Scientist: The surface this nanobody covers is a patch of helix, strand and loop on a bacterial DUF2000 domain-containing protein.

The target sequence is: MEKKCVIVIDSELPTGLIANTAAVLALTLGNRIKDIIGPNVIDGDGNIHEGITTIPFPILKSKEVNIKELRNIIGSEYPDLYLVDFSNAAQTTKNYDDYTHKIAQYTTNELKYLGIAVYGDKKKINKLTGNLPLLR

The starting nanobody is: QVQLQESGGGLVQAGGSLRLSCTTSGFTGIIEHMSWFRQAPGEEREFVGRILPASGSPRYADSVKGRFTISRDNAKNTFYLQMNSLKTEDTAVYYCAARDSDSPELYWGQGTQVTVSS

Structure prediction before any mutation:
Amino acid sequence: MEKKCVIVIDSELPTGLIANTAAVLALTLGNRIKDIIGPNVIDGDGNIHEGITTIPFPILKSKEVNIKELRNIIGSEYPDLYLVDFSNAAQTTKNYDDYTHKIAQYTTNELKYLGIAVYGDKKKINKLTGNLPLLR
Amino acid sequence: QVQLQESGGGLVQAGGSLRLSCTTSGFTGIIEHMSWFRQAPGEEREFVGRILPASGSPRYADSVKGRFTISRDNAKNTFYLQMNSLKTEDTAVYYCAARDSDSPELYWGQGTQVTVSS
């Protein structure tokens, strides 16, 4: 099975929040997906560069309400896809203990989603996200 | 060494019932969900239903709602798919699958054949 990853971000966010949301989502993927980070590489001068992602991370844009709907569909009907989300509960807190307490006060549908990352079967991901534009 | 083993498949008449079992072992993390999928010849593998072990909360595909029930016996590390009012369209290889807290990958069983005759 060919695998794909996409990140979907609320296009109405300020640039700094877009960048931070993408970075946080990618960090979780980098930690959880086996072999997603490649080995160190050597340039033409013999200098070593740290390994980076082995797969593309296209960043797609949408609006918050559409991201919430997509998150809910994936969570309920696509258990074979790996889903990471980043929400207002995380964005408005400064440490993980506060995040943990805050997110517990919301239902899944009450959260406001800044972005999601989805990893898994390419055919399913294309079906779910193939009509979304790249973030430019 | 995560292992999932399906059993209980076989030949059954339309309108009949069958109960599939999925026995689990070797998980190192907390099992986040257990799910059933099926694949008919020439078709893509399709979602049947899932259960969240912590809450017991089930979710089913529209094509099986009201006829199929997922349940769990934590004492036996076993999940079940009770299939009632079976139709010929339910003929497929049935797979159990699970994800735990330690991996983004879904673990799969080998599959068990269910054949519904008219």

How do they meet?

Colleague: The target's P79 and D80 lie in a loop against the nanobody's CDR1, framework and CDR3. CDR2 meets the target's helical S76 and E77, while CDR3 also reaches its K3, R32, I33 and Y82. Numbering is sequential along each chain, not by an antibody scheme. All structures and outcomes here come from a model's predictions, and none is measured in a lab.

Scientist: The first trial is R99Q in CDR3, where the arginine hydrogen-bonds to the backbone of target P79 and L81. What happens?

Colleague: The mutation is predicted to diminish binding, so R99 stays. The model cannot place this variant with confidence. Glutamine can donate hydrogen bonds, but it probably lacks the reach to bridge those backbone carbonyls as arginine does.

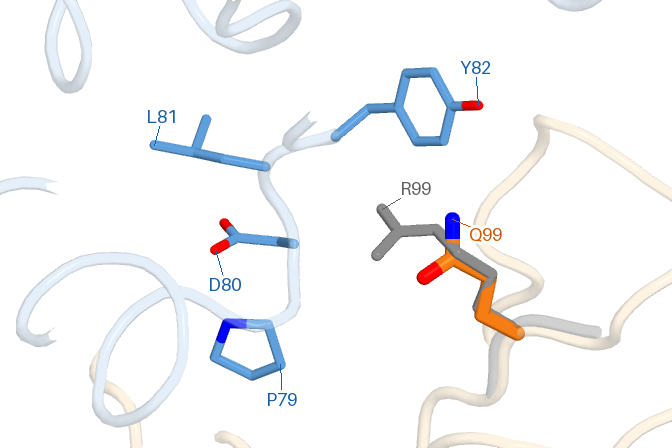
R99Q is laid onto the earlier design's pose, with the old side chain gray, the new one orange and target P79, D80, L81 and Y82 blue. Dashes in these pictures mark polar contacts in a single prediction; a bond that most other predictions lack is treated as absent in the text.

Scientist: Also in CDR3, L106 rests against target D80. What about L106R?

Colleague: That is expected to hurt, and leucine is retained. No reliable arrangement of the complex emerges. Arginine beside aspartate looks attractive on paper, but this spot may need compact nonpolar packing more than an opposite charge.

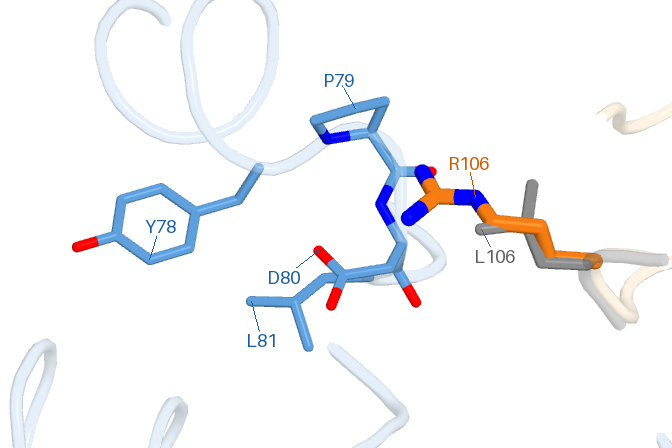
L106R is superimposed on the earlier design's pose beside target Y78, P79, D80 and L81.

Scientist: The binder's P104, in CDR3, touches target R32, I33 and Y82. How does P104V fare?

Colleague: The modelled interface improves, making this the best design so far. Valine keeps those contacts and adds target Y119, although binder R59 loses its salt bridge to target E77. The branched side chain probably fills this largely nonpolar patch better than proline's ring.

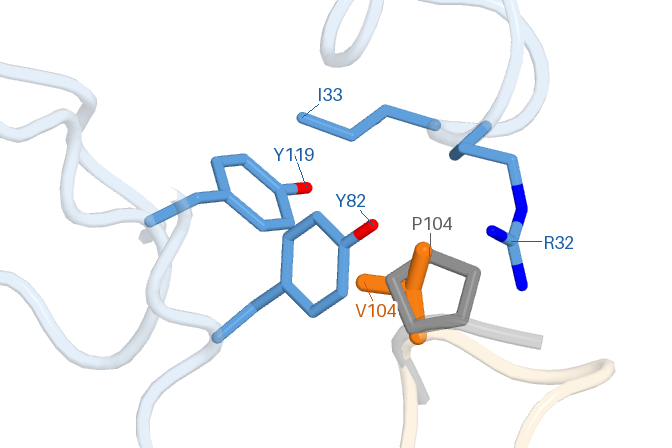
P104V is shown among target R32, I33, Y82 and Y119.

Scientist: With V104 carried forward, what does S101K do? That CDR3 serine hydrogen-bonds to target R32 through its backbone.

Colleague: It is predicted to destabilize the complex, so serine remains. The backbone bond survives, and the contacts don't explain the decline. One possibility is that added positive charge is unwelcome in the neighbourhood of target R32.

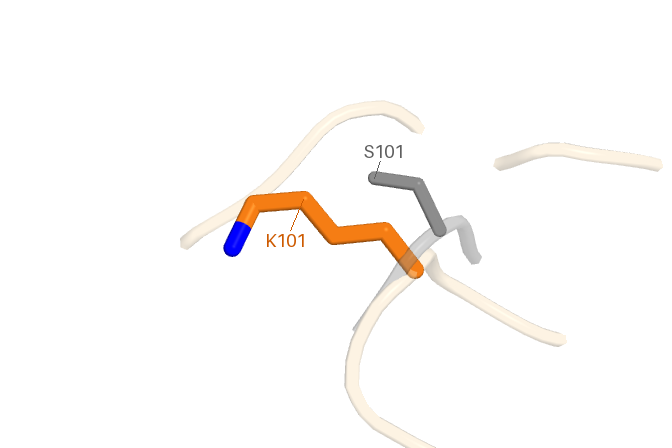
S101K is shown with no target residue near enough to draw.

Scientist: Next door, binder D102 only grazes target R32. And D102F?

Colleague: Predicted binding is about the same, and the mutation is not adopted. Phenylalanine finds no lasting contact with the target, which suggests that its ring has little surface to bury itself against.

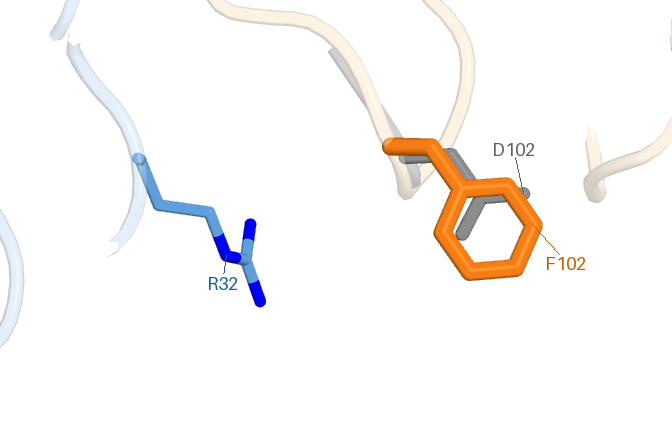
D102F is shown with target R32.

Scientist: Binder V104 lies against target R32, I33, Y82 and Y119. What comes of V104A?

Colleague: The variant is less likely to bind, by the model, so valine stays. Alanine touches the same residues and adds a backbone-to-backbone hydrogen bond with target R32. Binder R99 gains a bond to the target's D80 backbone and contact with its Y82, while binder L106 loses touch with target P79. The gains apparently cannot offset looser packing from a smaller side chain.

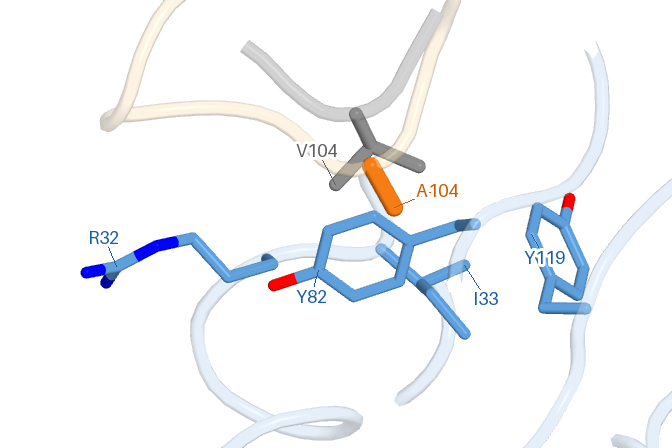
V104A appears beside target R32, I33, Y82 and Y119.

Scientist: Back at binder S101, with its backbone bond to target R32, what does S101D do?

Colleague: It is expected to make little difference, and S101 is kept. The bond persists, and the backbone of binder D102 now bonds to R32 too. Since aspartate is tolerated where lysine costs something, charge may matter more here than the serine hydroxyl.

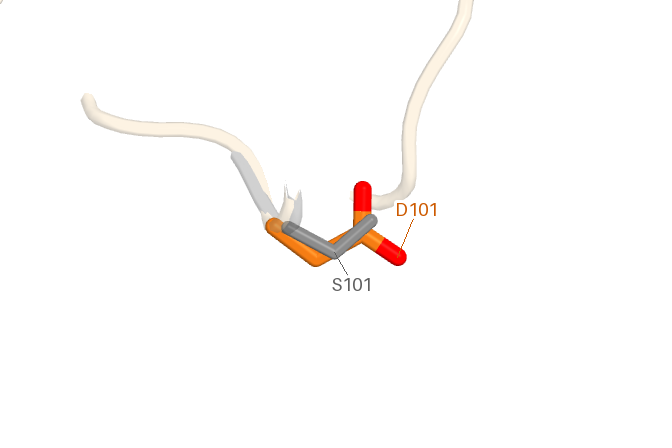
S101D is shown with no target residue within drawing distance.

Scientist: In CDR1, H33 leans on target P79. What is the prediction for H33W?

Colleague: The modelled interface deteriorates sharply, so histidine is retained. The model finds no convincing placement for the nanobody. Tryptophan often stacks well on proline, but its double ring is probably too large for this space.

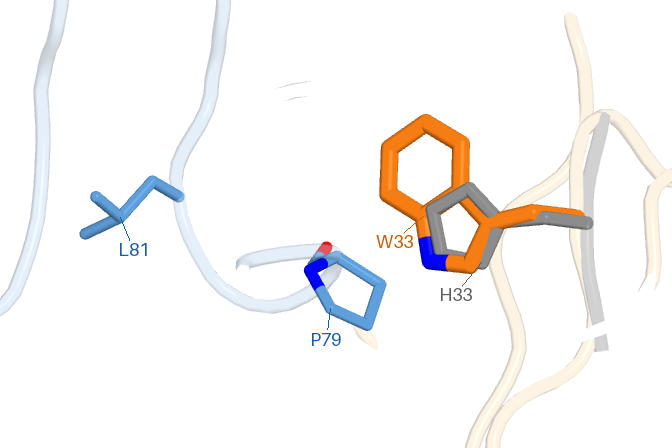
H33W is overlaid on the earlier design's pose with target P79 and L81.

Scientist: Binder S35 also contacts target P79. How about S35L?

Colleague: That is predicted to diminish binding greatly, and serine stays. The binding geometry becomes uncertain, so I can only infer the cause: a small serine leaves room for the target's proline, whereas leucine may crowd it out.

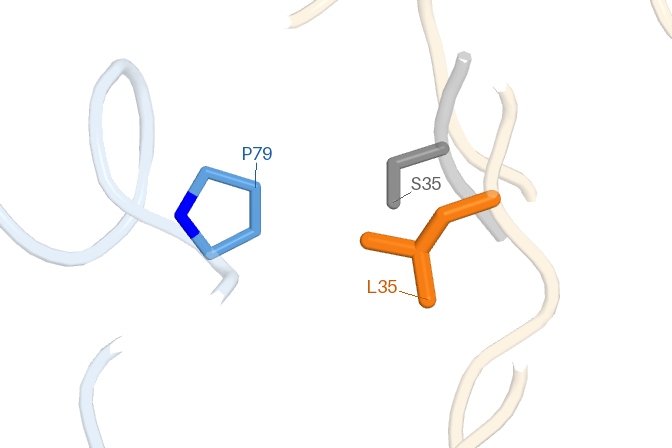
S35L is shown next to target P79.

Scientist: R99N changes the binder arginine that bonds to the backbone of target P79 and L81. What follows?

Colleague: It is expected to hurt badly, so R99 remains. There is no trustworthy pose to inspect. Asparagine, like glutamine, is a neutral amide, and both results suggest that the target loop needs arginine's long reach and charged hydrogen-bond donors.

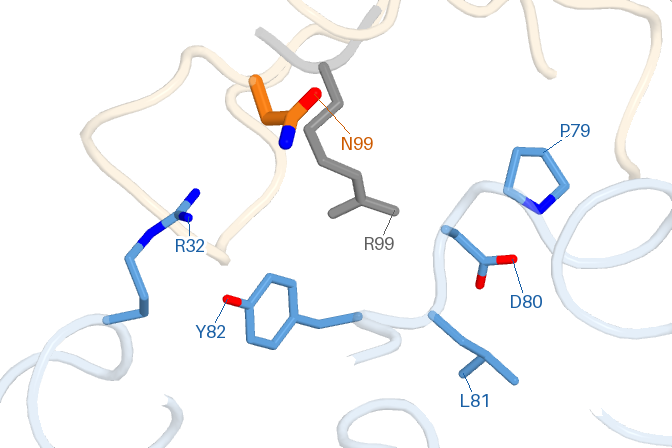
R99N appears with target R32, P79, D80, L81 and Y82.

Scientist: In CDR2, P58 has no consistent contact with the target. What does P58A do?

Colleague: It is predicted to boost binding and joins V104 in the best design so far. Alanine makes no consistent contact either, so the contacts offer no explanation. Releasing proline's backbone constraint might let neighbouring binder residues settle more comfortably.

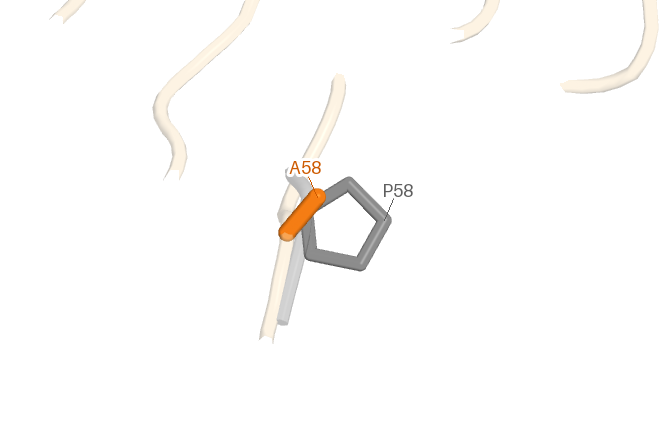
P58A is shown with no target residue close enough to include.

Scientist: Back in CDR3, binder V104 touches target R32, I33, Y82 and Y119. What does V104W do?

Colleague: The variant is far less likely to bind, by the model, and is dropped. Tryptophan keeps target R32 and Y82 but trades I33 and Y119 for L29 and V84. Binder E105 loses its salt bridge to target K3, and binder L106 leaves target P79, suggesting that the bulky ring displaces CDR3.

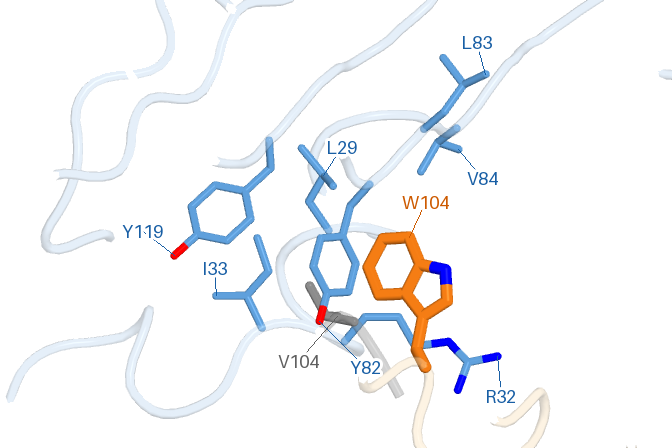
V104W is shown among target L29, R32, I33, Y82, L83, V84 and Y119.

Scientist: In CDR2, binder R59 touches target S76. What happens with R59H?

Colleague: This mutation is predicted to stabilize the complex, so the best design so far now carries A58, H59 and V104. Histidine keeps the contact with target S76, lies against target E77 and hydrogen-bonds to it. The compact polar ring seems to suit this helical surface better than a flexible arginine whose salt bridge is already gone.

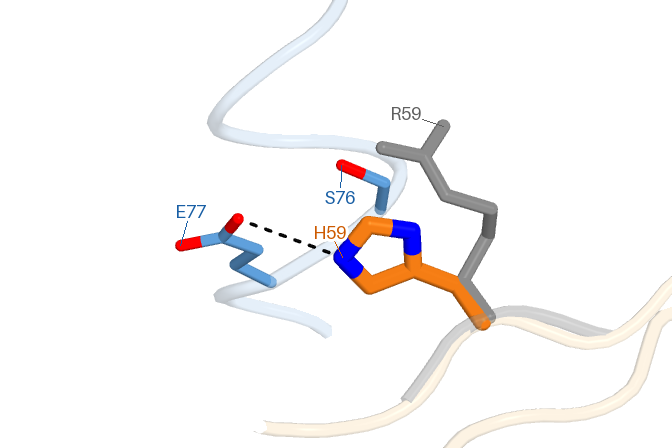
R59H is shown beside target S76 and E77.

Scientist: Also in CDR2, R50 hydrogen-bonds to the backbone of target G75. What about R50L?

Colleague: The modelled interface deteriorates greatly, so arginine stays. Leucine touches target S76 and P79, and binder S103 gains a backbone bond to target R32, but binder H59 loses its hold on target E77. Nonpolar contact probably cannot replace the hydrogen bonds along this helix.

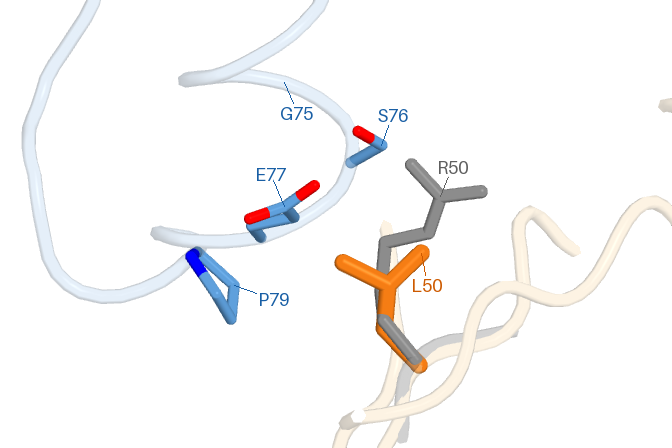
R50L appears with target G75, S76, E77 and P79.

Scientist: And V104L, replacing the binder valine that meets target R32, I33, Y82 and Y119?

Colleague: It is predicted to destabilize the complex severely, and valine is kept. The model settles on no dependable pose. Even one extra carbon, with the branch further out, may be more than this site accommodates.

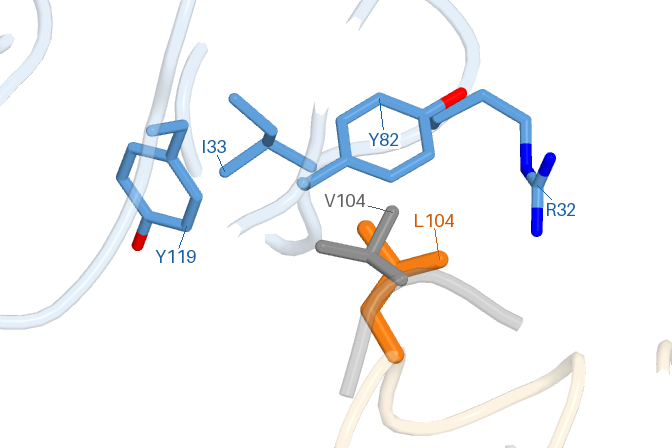
V104L is shown with target R32, I33, Y82 and Y119.

Scientist: V104P puts the starting residue back against that same patch. How does it compare?

Colleague: It is expected to hurt, so V104 remains. Proline touches target R32 and Y82 but misses I33 and Y119, consistent with valine filling the site more completely.

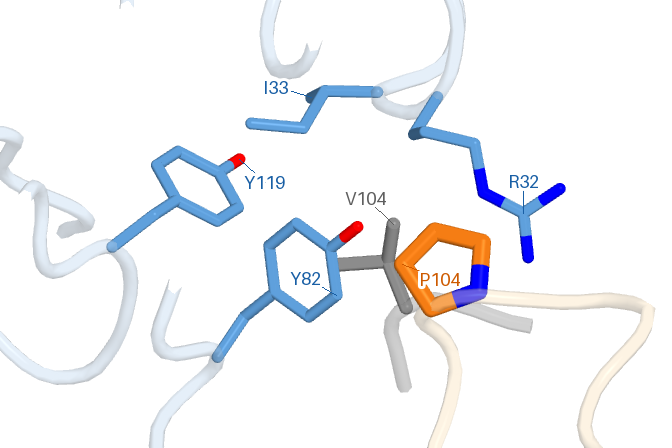
V104P appears beside target R32, I33, Y82 and Y119.

Scientist: Binder D102 now makes a backbone hydrogen bond to target R32. What does D102Y do?

Colleague: Predicted binding hardly changes, and aspartate stays. Tyrosine rests against R32 in place of the bond, perhaps an even trade.

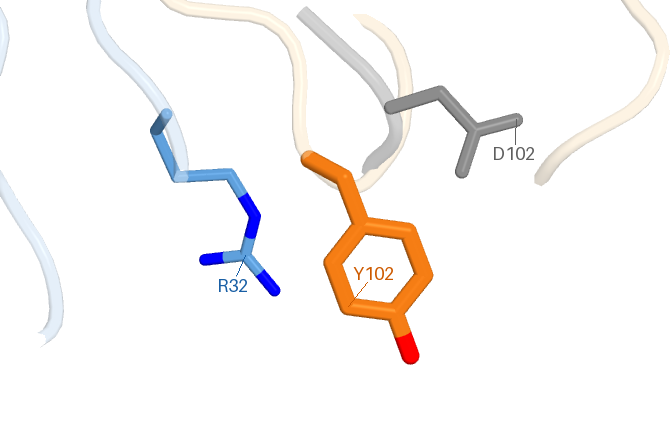
D102Y is shown with target R32.

Scientist: Which design comes out best overall?

Colleague: The one with P58A+R59H+P104V. By the model, it is far more likely to bind than the start, though confidence in its interface is moderate.

Its sequence is: QVQLQESGGGLVQAGGSLRLSCTTSGFTGIIEHMSWFRQAPGEEREFVGRILPASGSAHYADSVKGRFTISRDNAKNTFYLQMNSLKTEDTAVYYCAARDSDSVELYWGQGTQVTVSS

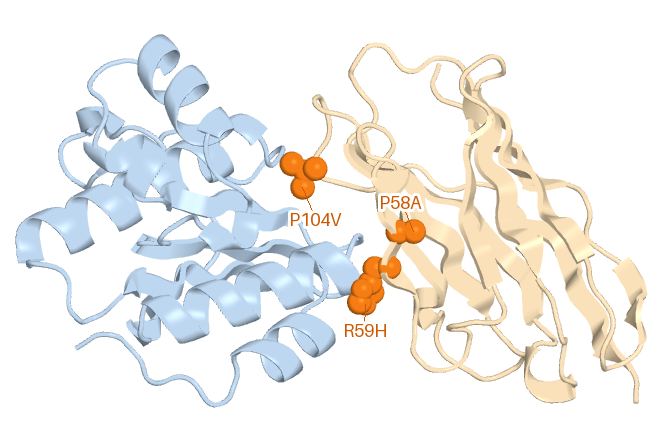
The whole final complex shows the target in pale blue, the binder in pale orange and the side chains that differ from the start as orange spheres.

Scientist: What does this target want from a binder?

Colleague: The predictions favor a close fit around target P79 and D80, using binder H33, a small S35 and a nonpolar L106. They favor arginines at binder positions 50 and 99 to reach the target's backbone, histidine at 59 for target E77, and alanine over proline at 58. Against target R32, I33, Y82 and Y119, they prefer a compact, branched valine at 104. Binder F37 and F47 add packing, and E44 and E105 form salt bridges with target K123 and K3, though these positions are untested. Binder position 102 is tolerant. The predictions argue against extra bulk at 33, 35 or 104, shrinking 104, positive charge at 101 or 106, and giving up R50 or R99.